# Mutating an antibody Fv against an SSI family inhibitor

The target is an SSI family serine proteinase inhibitor from Actinomycetes.

Target sequence (residues cited without a prefix): MIGVLLLALLSGSQSETEAGSYDLSITTEAGLEKRATLTCRPTGGMHPEARAACRQLVKARGDIAAIPPADGVCTTEYAPVTLRAFGLWNGTEKEFEGIFSNQCVANRQTGGHVFNF

Starting Fv (heavy chain H:, light chain L:, each numbered sequentially): VH: EVQLVESGAEVKKPGASVKVSCKASGYTFTSSLITWVRQAPGQGLEWMGWIVDGVGFTNYAQRLQGRVTMTTDTSTSTAYMELRSLRSDDTAVYYCARREINSSSDPGTRKYPWGQGTLVTVSS VL: DIQMTQSPSSLSASVGDRVTITCRASQSVGSVLNWYQQKPGKAPKLLISAARFLRSGVPSRFSGSGSGTDFTLTISSLQPDDFATYYCQQDLSAPWTFGQGTKLEIK

This is the structural model for those sequences.
């Protein structure tokens, strides 16, 4: 009885049950905005790297901040960008906001796919 | 509970400077965007700028550029806003506000605290 | 700078009324818009972020809608605690401008 209840409480942590959608944006200091939409399970949306982004999000249980940084180096150029995400993951509203020194750093620090548009 | 506590009210003469502090309690002052907003008596809200704690990135309102400096001290969880060359139209309540950056929030956990406000009066 | 224009600037309403406050941006801000409530002598309180995302602890009678240039804050059934001044703010492009405010008073 108790063991079955513990398994039920953990069922939402399985990668097979992870599904959601995000509205994504990249904004510059000058107010230029790039936008994308992303759905996962099923994979879709207006996103050039939807499959790779969804693989990362499923592994991170929809938590953009939990996606490991991508490999690579970036310039030290200071051209700050703001990353924003708003959506639903497993029926729960989620948001993300990140401010980074430039777009290369922003993309690398969020795994290289979710904000690569 | 997360709170921001600002320094006390100040009275200044034109040409002086003021430095308002904003201390966080009840959480670690990291991964934060600190914004400063002011409100003149009977007026609306005016955005002054923001600073990213740790790395020290700043973005100031253009009309305050050259007169404002925002800093943070991560070790004391305190943000500072200094306004120089004060004029009578700088009389306002000065607010700090924090919002979390570089993190995702679960429902109900992300907080957007504001300080209680600091009245700065500039009079000759 | 992106100008934010609220309408109306003030209104009187009774407990139980449905109230609608609008906010217009001088250029598109996408969905990057916040709504604040401010009571006299108090700091502003964030009610809604990203045009429609209701913040934790805010009553469900508050809702937000819109995108681009036109945004709406709605209170479905006004309560005594809701009499305050309401501000919209865009945080897409610096300066992060506020609307001029809408004062909601008891009728």
């Amino acid at each position: 009885m108790i063991g079955v209840l513990l398994l039920a409480l953990l069922s939402g942590s399985q990668s097979e049950t992870e599904a959601g959608s995000y509205d994504l944006s990249i904004t510059t200091e000058a107010g230029l905005e790039k936008r994308a939409t992303l759905t996962c399970r099923p994979t879709g949306g207006m996103h050039p790297e939807a499959r790779a982004a969804c693989r990362q999000l499923v592994k991170a249980r929809g938590d953009i901040a939990a996606i490991p940084p991508a490999d690579g180096v970036c310039t030290t150029e200071y051209a700050p960008v703001t990353l924003r995400a708003f959506g639903l993951w497993n029926g729960t509203e989620k948001e993300f906001e990140g401010i980074f020194s430039n777009q290369c750093v922003a993309n690398r620090q969020t795994g290289g796919h979710v904000f690569n548009f | 509970e997360v709170q921001l506590v600002e320094s006390g009210a100040e009275v200044k003469k034109p040409g002086a400077s003021v430095k308002v502090s904003c201390k966080a309690s009840g959480y670690t002052f990291t991964s934060s965007l600190i914004t400063w907003v002011r409100q003149a008596p009977g007026q609306g809200l005016e955005w002054m700028g923001w600073i990213v704690d740790g790395v020290g990135f700043t973005n100031y309102a253009q009309r305050l550029q050259g007169r404002v400096t925002m800093t943070t001290d991560t070790s004391t969880s305190t943000a500072y806003m200094e306004l120089r060359s004060l004029r009578s139209d700088d009389t306002a309540v000065y607010y700090c506000a924090r919002r979390e950056i570089n993190s995702s929030s679960d429902p109900g956990t992300r907080k957007y605290p504001w300080g209680q406000g600091t009245l700065v009066t500039v009079s000759s | 700078d992106i100008q934010m224009t609220q309408s109306p600037s003030s209104l009187s309403a009774s407990v139980g009324d449905r109230v609608t406050i609008t906010c217009r941006a001088s250029q598109s801000v996408g969905s990057v818009l916040n709504w604040y409530q401010q009571k006299p002598g108090k700091a502003p309180k964030l009610l809604i972020s990203a045009a429609r995302f209701l913040r934790s602890g805010v009553p469900s009678r508050f809702s937000g809608s819109g995108s681009g240039t036109d945004f709406t804050l709605t209170i479905s059934s006004l309560q005594p605690d809701d009499f305050a001044t309401y501000y919209c703010q865009q945080d897409l492009s610096a300066p992060w401008t506020f609307g001029q405010g809408t004062k909601l008073e008891i009728k």

All structures and outcomes here come from computational prediction and scoring of the interface, and none has been confirmed by experiment.

## H:Asp53 to Ser and H:Asn102 to Gln

What follows from removing a charge in CDR-H2 and lengthening an amide in CDR-H3?

A large predicted loss. In the parent sequence, H:Asn102 hydrogen-bonds to the backbones of Glu97 and Ile99 and rests against Phe100, while H:Asp53 has no stable contact. The variant cannot be placed reliably on the target, so the cause remains open.

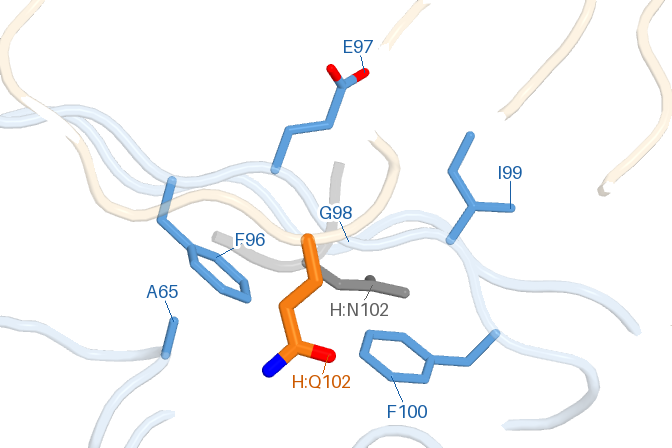
H:Asn102 to Gln near Glu97, Ile99 and Phe100, with the old side chain gray, the new one orange and target residues blue. Each close-up shows one of several predicted models, with close polar atoms joined by dashes; the text counts only contacts that most of the models share.

## H:Arg99 to Tyr and L:Arg55 to His

Can aromatic rings stand in for these arginines?

The variant is a far poorer predicted binder, with no dependable binding geometry. H:Arg99 forms a salt bridge with Glu97, despite lying near the like-charged Arg84, and L:Arg55 forms one with Glu95. Removing both positive charges from this acidic strand plausibly explains the loss.

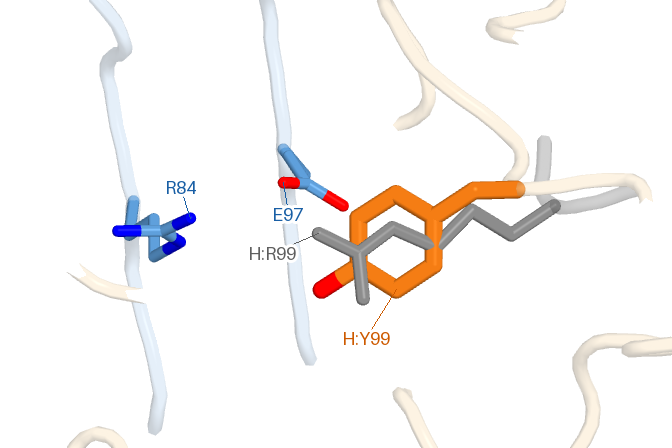
H:Arg99 to Tyr near Arg84 and Glu97, with the variant overlaid on the parent's pose.

## H:Ser105 to Ala and H:Arg110 to Ile

How does CDR-H3 respond to two nonpolar replacements?

The variant underperforms in silico. H:Ile110 still lies against Glu95 but cannot make the arginine's salt bridge. H:Ala105 contacts Asp63 and loses the serine's backbone hydrogen bond to Glu95. Since alanine has the same backbone groups, this suggests that the loop shifts.

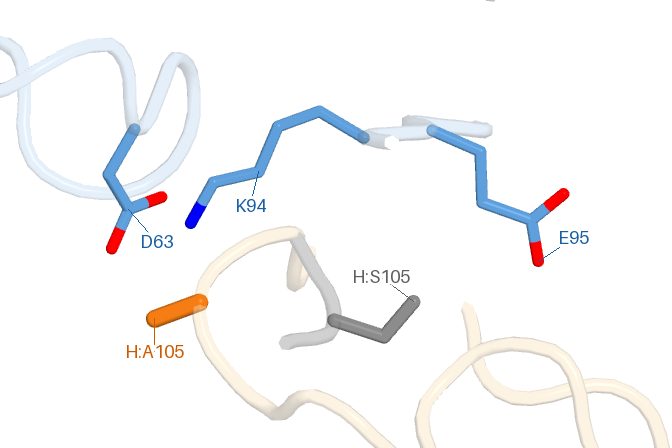
H:Ser105 to Ala beside Asp63, Lys94 and Glu95.

## L:Val32 to Gln and L:Leu92 to Asn

What if two hydrophobic light-chain residues become amides?

This is predicted to be severely damaging, and the modelled complex becomes uncertain. L:Leu92 in CDR-L3 sits against Thr27 and Glu33, while L:Val32 in CDR-L1 grazes Glu33 and Arg84. Amides are costly to bury without hydrogen-bond partners, which may be the difficulty.

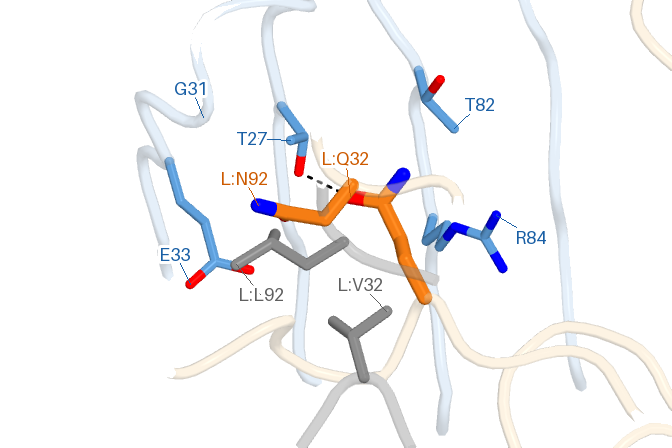
L:Leu92 to Asn and L:Val32 to Gln near Thr27, Glu33 and Arg84.

## H:Leu33 to Asp and H:Arg99 to Thr

How does the heavy chain fare with an acid added and a base removed?

It is far inferior by the score, and no convincing pose emerges. H:Leu33 in CDR-H1 leans on Ile99, a hydrophobic neighbor ill suited to aspartate, and threonine cannot reproduce the salt bridge from H:Arg99 to Glu97. Either mutation could be responsible.

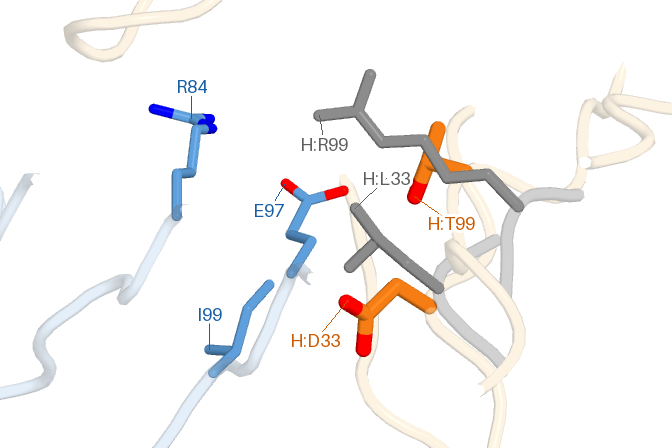
H:Arg99 to Thr and H:Leu33 to Asp near Arg84, Glu97 and Ile99, overlaid on the parent's pose.

## H:Ser103 to Glu and L:Ser49 to Tyr

Is there room for larger residues at these serines?

The pair brings a large predicted loss and no trustworthy structure. H:Ser103 in CDR-H3 brushes Ala65, Phe96 and Glu97, and the framework residue L:Ser49 just reaches Glu95. Glutamate might repel Glu97, or tyrosine might crowd the interface.

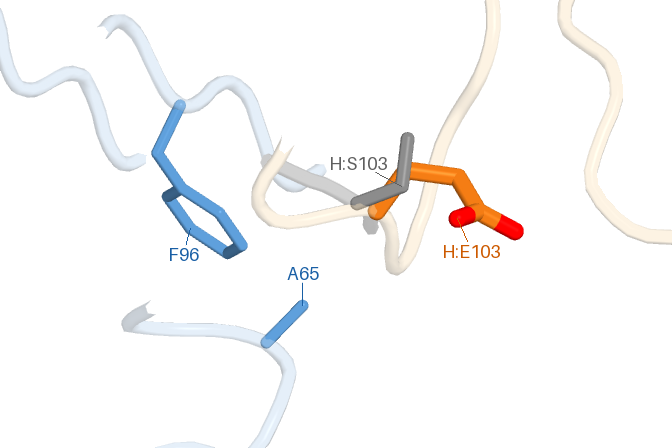
H:Ser103 to Glu near Ala65 and Phe96, overlaid on the parent's pose.

## H:Ser104 to Asp and L:Arg55 to Lys

What do an acid in CDR-H3 and a shorter base in CDR-L2 do?

They are predicted to be tolerated, with no gain, so the parent sequence stays. H:Asp104 trades the serine's hydrogen bond to Asp63 for bonds to the backbones of Ile64 and Ala65, but brings its negative charge near Asp63. L:Lys55 loses the Glu95 salt bridge. These effects may cancel.

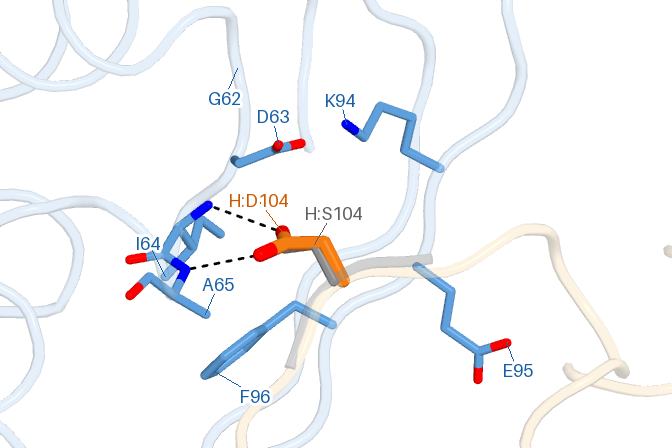
H:Ser104 to Asp among Asp63, Ile64, Ala65 and Phe96.

## H:Pro107 to Val and L:Ala94 to Leu

What comes of placing branched hydrophobic residues in CDR-H3 and CDR-L3?

The variant outperforms the parent sequence in silico, and both mutations carry forward. Whereas H:Pro107 contacts Thr92, H:Val107 lies along Glu93, Lys94 and Glu95 and pairs with the backbone of Glu93. Unlike proline, valine has a backbone NH and favors extended conformations, which may suit this strand. L:Leu94 also reaches Glu29, where alanine has no lasting contact, so the credit cannot be divided.

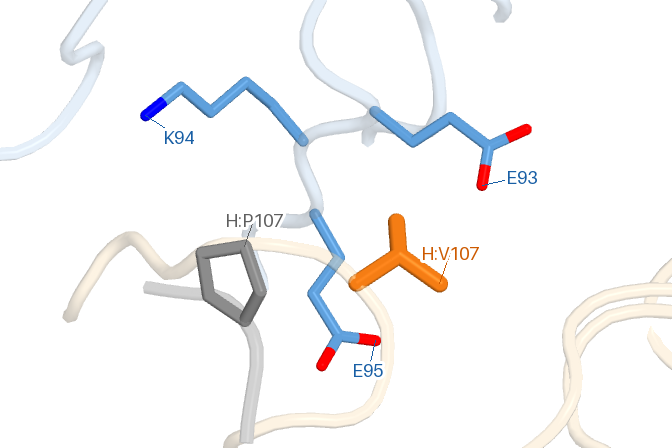
H:Pro107 to Val along Glu93, Lys94 and Glu95, with the earlier binder overlaid on the variant's pose.

## H:Ser105 to Ala and L:Ser28 to Thr

Does it matter if one serine loses its hydroxyl and another gains a methyl?

The prediction is essentially unchanged, and neither mutation is kept. H:Ala105 gives up a side-chain hydrogen bond to Glu95 but retains the backbone one, suggesting that the hydroxyl is dispensable. Neither L:Ser28 nor L:Thr28 engages the target from CDR-L1.

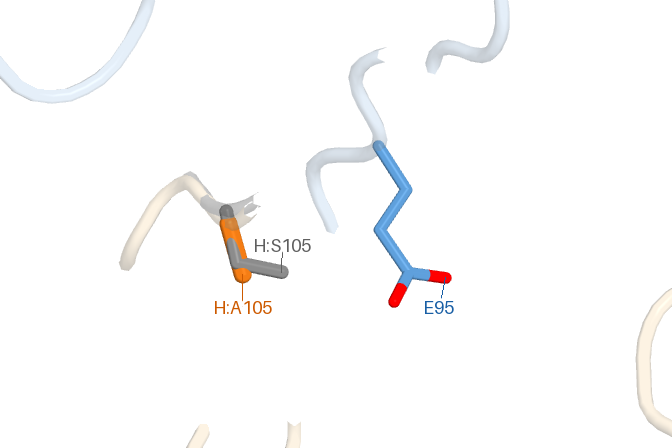
H:Ser105 to Ala beside Glu95.

## L:Phe53 to Tyr and L:Ser93 to Ala

What if CDR-L2 gains a hydroxyl while CDR-L3 loses one?

The result is a better predicted binder, which becomes the parent sequence. L:Tyr53 keeps the ring's contact with Phe86 but loses that with Glu93. L:Ala93 skims Glu29, Ala30 and Gly31, where serine has no consistent contact. These small differences do not explain the gain.

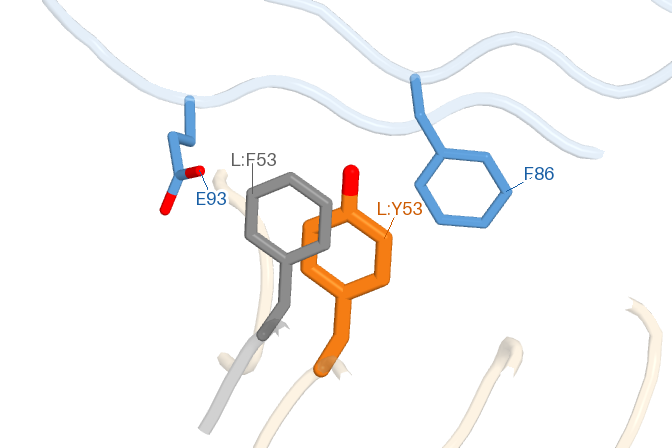
L:Phe53 to Tyr near Phe86 and Glu93.

## H:Ile101 to Phe and L:Leu94 to Val

How does enlarging one hydrophobic residue and shrinking another play out?

The variant is inferior by the score. H:Phe101 keeps the isoleucine's contact with Ile99 and adds Gly98, but H:Phe57 loses Ile99 and Phe100, perhaps displaced by the new ring. L:Val94 preserves the backbone bond to Glu29 without leucine's packing there. Either lapse in packing could matter.

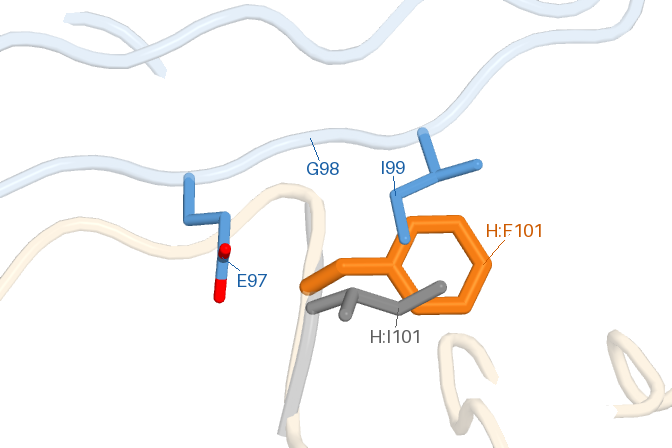
H:Ile101 to Phe beside Glu97, Gly98 and Ile99.

## L:Gly30 to Ser and L:Val32 to Phe

What happens when CDR-L1 acquires a hydroxyl and an aromatic ring?

The combination is predicted to be advantageous and joins the parent sequence. L:Ser30 hydrogen-bonds to Glu33 and Arg35, which glycine leaves unengaged. L:Phe32 takes over valine's contact with Arg84, possibly adding a cation–π interaction. Elsewhere, L:Asp91 gains a salt bridge to Arg84, H:Asn59 bonds to Glu29, and H:Ser103 pairs with the backbone of Glu97. Both mutations may contribute.

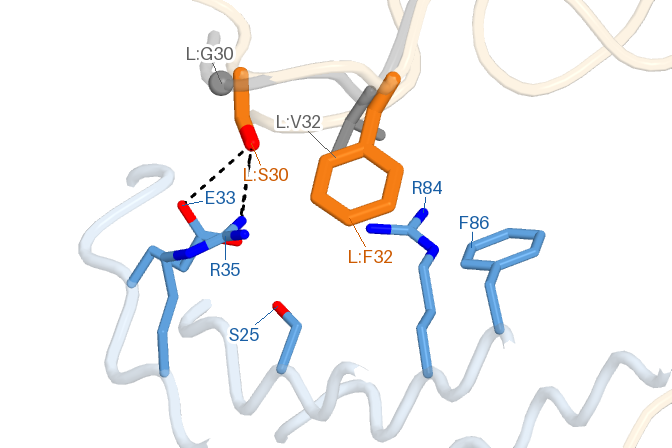
L:Val32 to Phe and L:Gly30 to Ser near Glu33, Arg35 and Arg84.

## H:Asn102 to Gln and H:Ser105 to Ala

How do these two familiar mutations behave together?

They are neutral in silico and are not retained. H:Gln102 preserves the asparagine's contacts with Glu97, Ile99 and Phe100 and adds Gly98, while H:Ala105 keeps its backbone bond to Glu95. Glutamine's earlier predicted loss may therefore reflect its partner, H:Asp53 to Ser, or the different parent sequence.

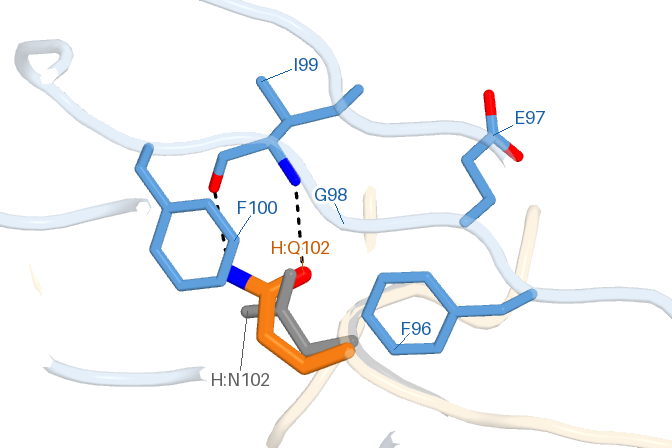
H:Asn102 to Gln along Glu97, Gly98, Ile99 and Phe100.

## H:Val55 to Leu and H:Asp106 to Thr

What is the effect of a longer CDR-H2 side chain and one less acid in CDR-H3?

The variant scores about level with the parent sequence, which stands. H:Thr106 still rests on Thr92 but lacks aspartate's salt bridge to Lys94, so that bridge appears inessential. Neither H:Val55 nor H:Leu55 makes a persistent contact.

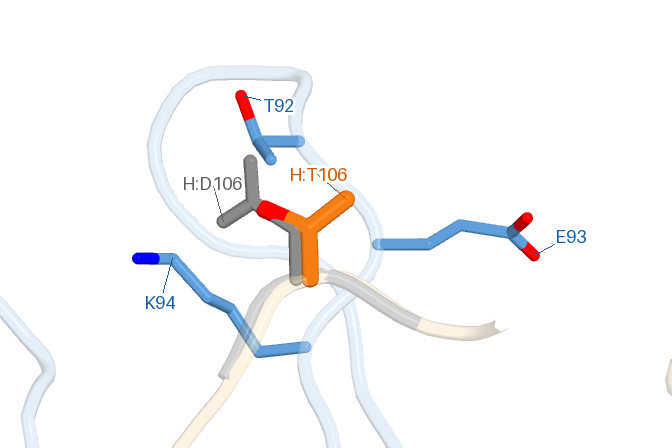
H:Asp106 to Thr near Thr92, Glu93 and Lys94.

## H:Ser104 to Arg and H:Tyr112 to Phe

What if CDR-H3 gains a positive charge near Asp63 and sheds a tyrosine hydroxyl?

Little changes in the prediction, and the parent sequence remains. H:Arg104 forfeits the serine's hydrogen bonds to Asp63 and Ala65 and only grazes them, forming no salt bridge. H:Phe112 loses a faint contact with Glu97. A nearby opposite charge does not guarantee an ion pair.

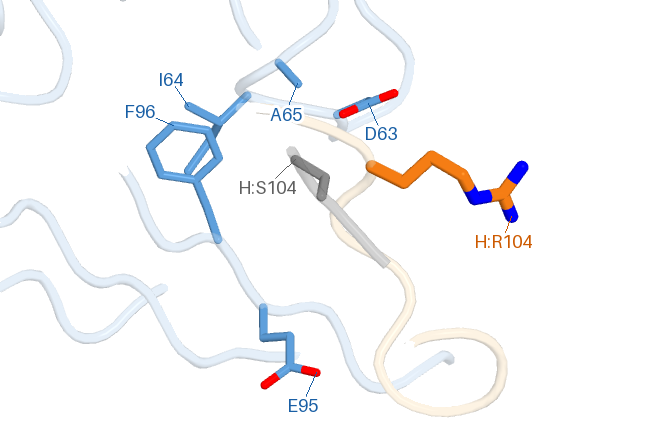
H:Ser104 to Arg near Asp63, Ala65 and Glu95.

## What the predictions favor

The best design overall combines H:Pro107 to Val, L:Gly30 to Ser, L:Val32 to Phe, L:Phe53 to Tyr, L:Ser93 to Ala and L:Ala94 to Leu. It is a far better predicted binder than the starting Fv, with a confidently modelled interface.

Final sequence: VH: EVQLVESGAEVKKPGASVKVSCKASGYTFTSSLITWVRQAPGQGLEWMGWIVDGVGFTNYAQRLQGRVTMTTDTSTSTAYMELRSLRSDDTAVYYCARREINSSSDVGTRKYPWGQGTLVTVSS VL: DIQMTQSPSSLSASVGDRVTITCRASQSVSSFLNWYQQKPGKAPKLLISAARYLRSGVPSRFSGSGSGTDFTLTISSLQPDDFATYYCQQDLALPWTFGQGTKLEIK

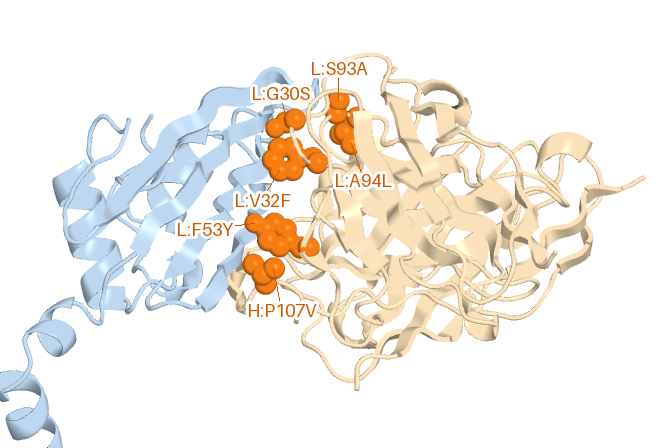
The final complex, with the target pale blue, the binder pale orange and side chains that differ from the start as orange spheres.

The predictions favor a CDR-H3 that follows the target strand from Glu93 to Ile99, with backbone pairing from H:Asn102, H:Ser103, H:Ser105 and H:Val107. Some side chains along it have latitude: H:Ser104 accepts either charge, H:Ser105 alanine and H:Asp106 threonine.

Around that strand, they favor hydrophobic H:Leu33, H:Phe57 and H:Ile101 against Ile99, and a positive H:Arg99 facing Glu97. The preferred light chain offers aromatic rings to Arg84 and Phe86 (L:Phe32, L:Tyr53), an acid to Arg84 (L:Asp91), a small hydroxyl to Glu33 and Arg35 (L:Ser30), and leucines to Thr27 and Glu29 (L:Leu92, L:Leu94).

Because the mutations come in pairs, individual preferences remain inferences. With that caution, the predictions argue against polar replacements at H:Leu33 and L:Leu92, removing the charge of H:Arg99 or H:Arg110, and adding bulk at H:Ile101, H:Ser103 or L:Ser49.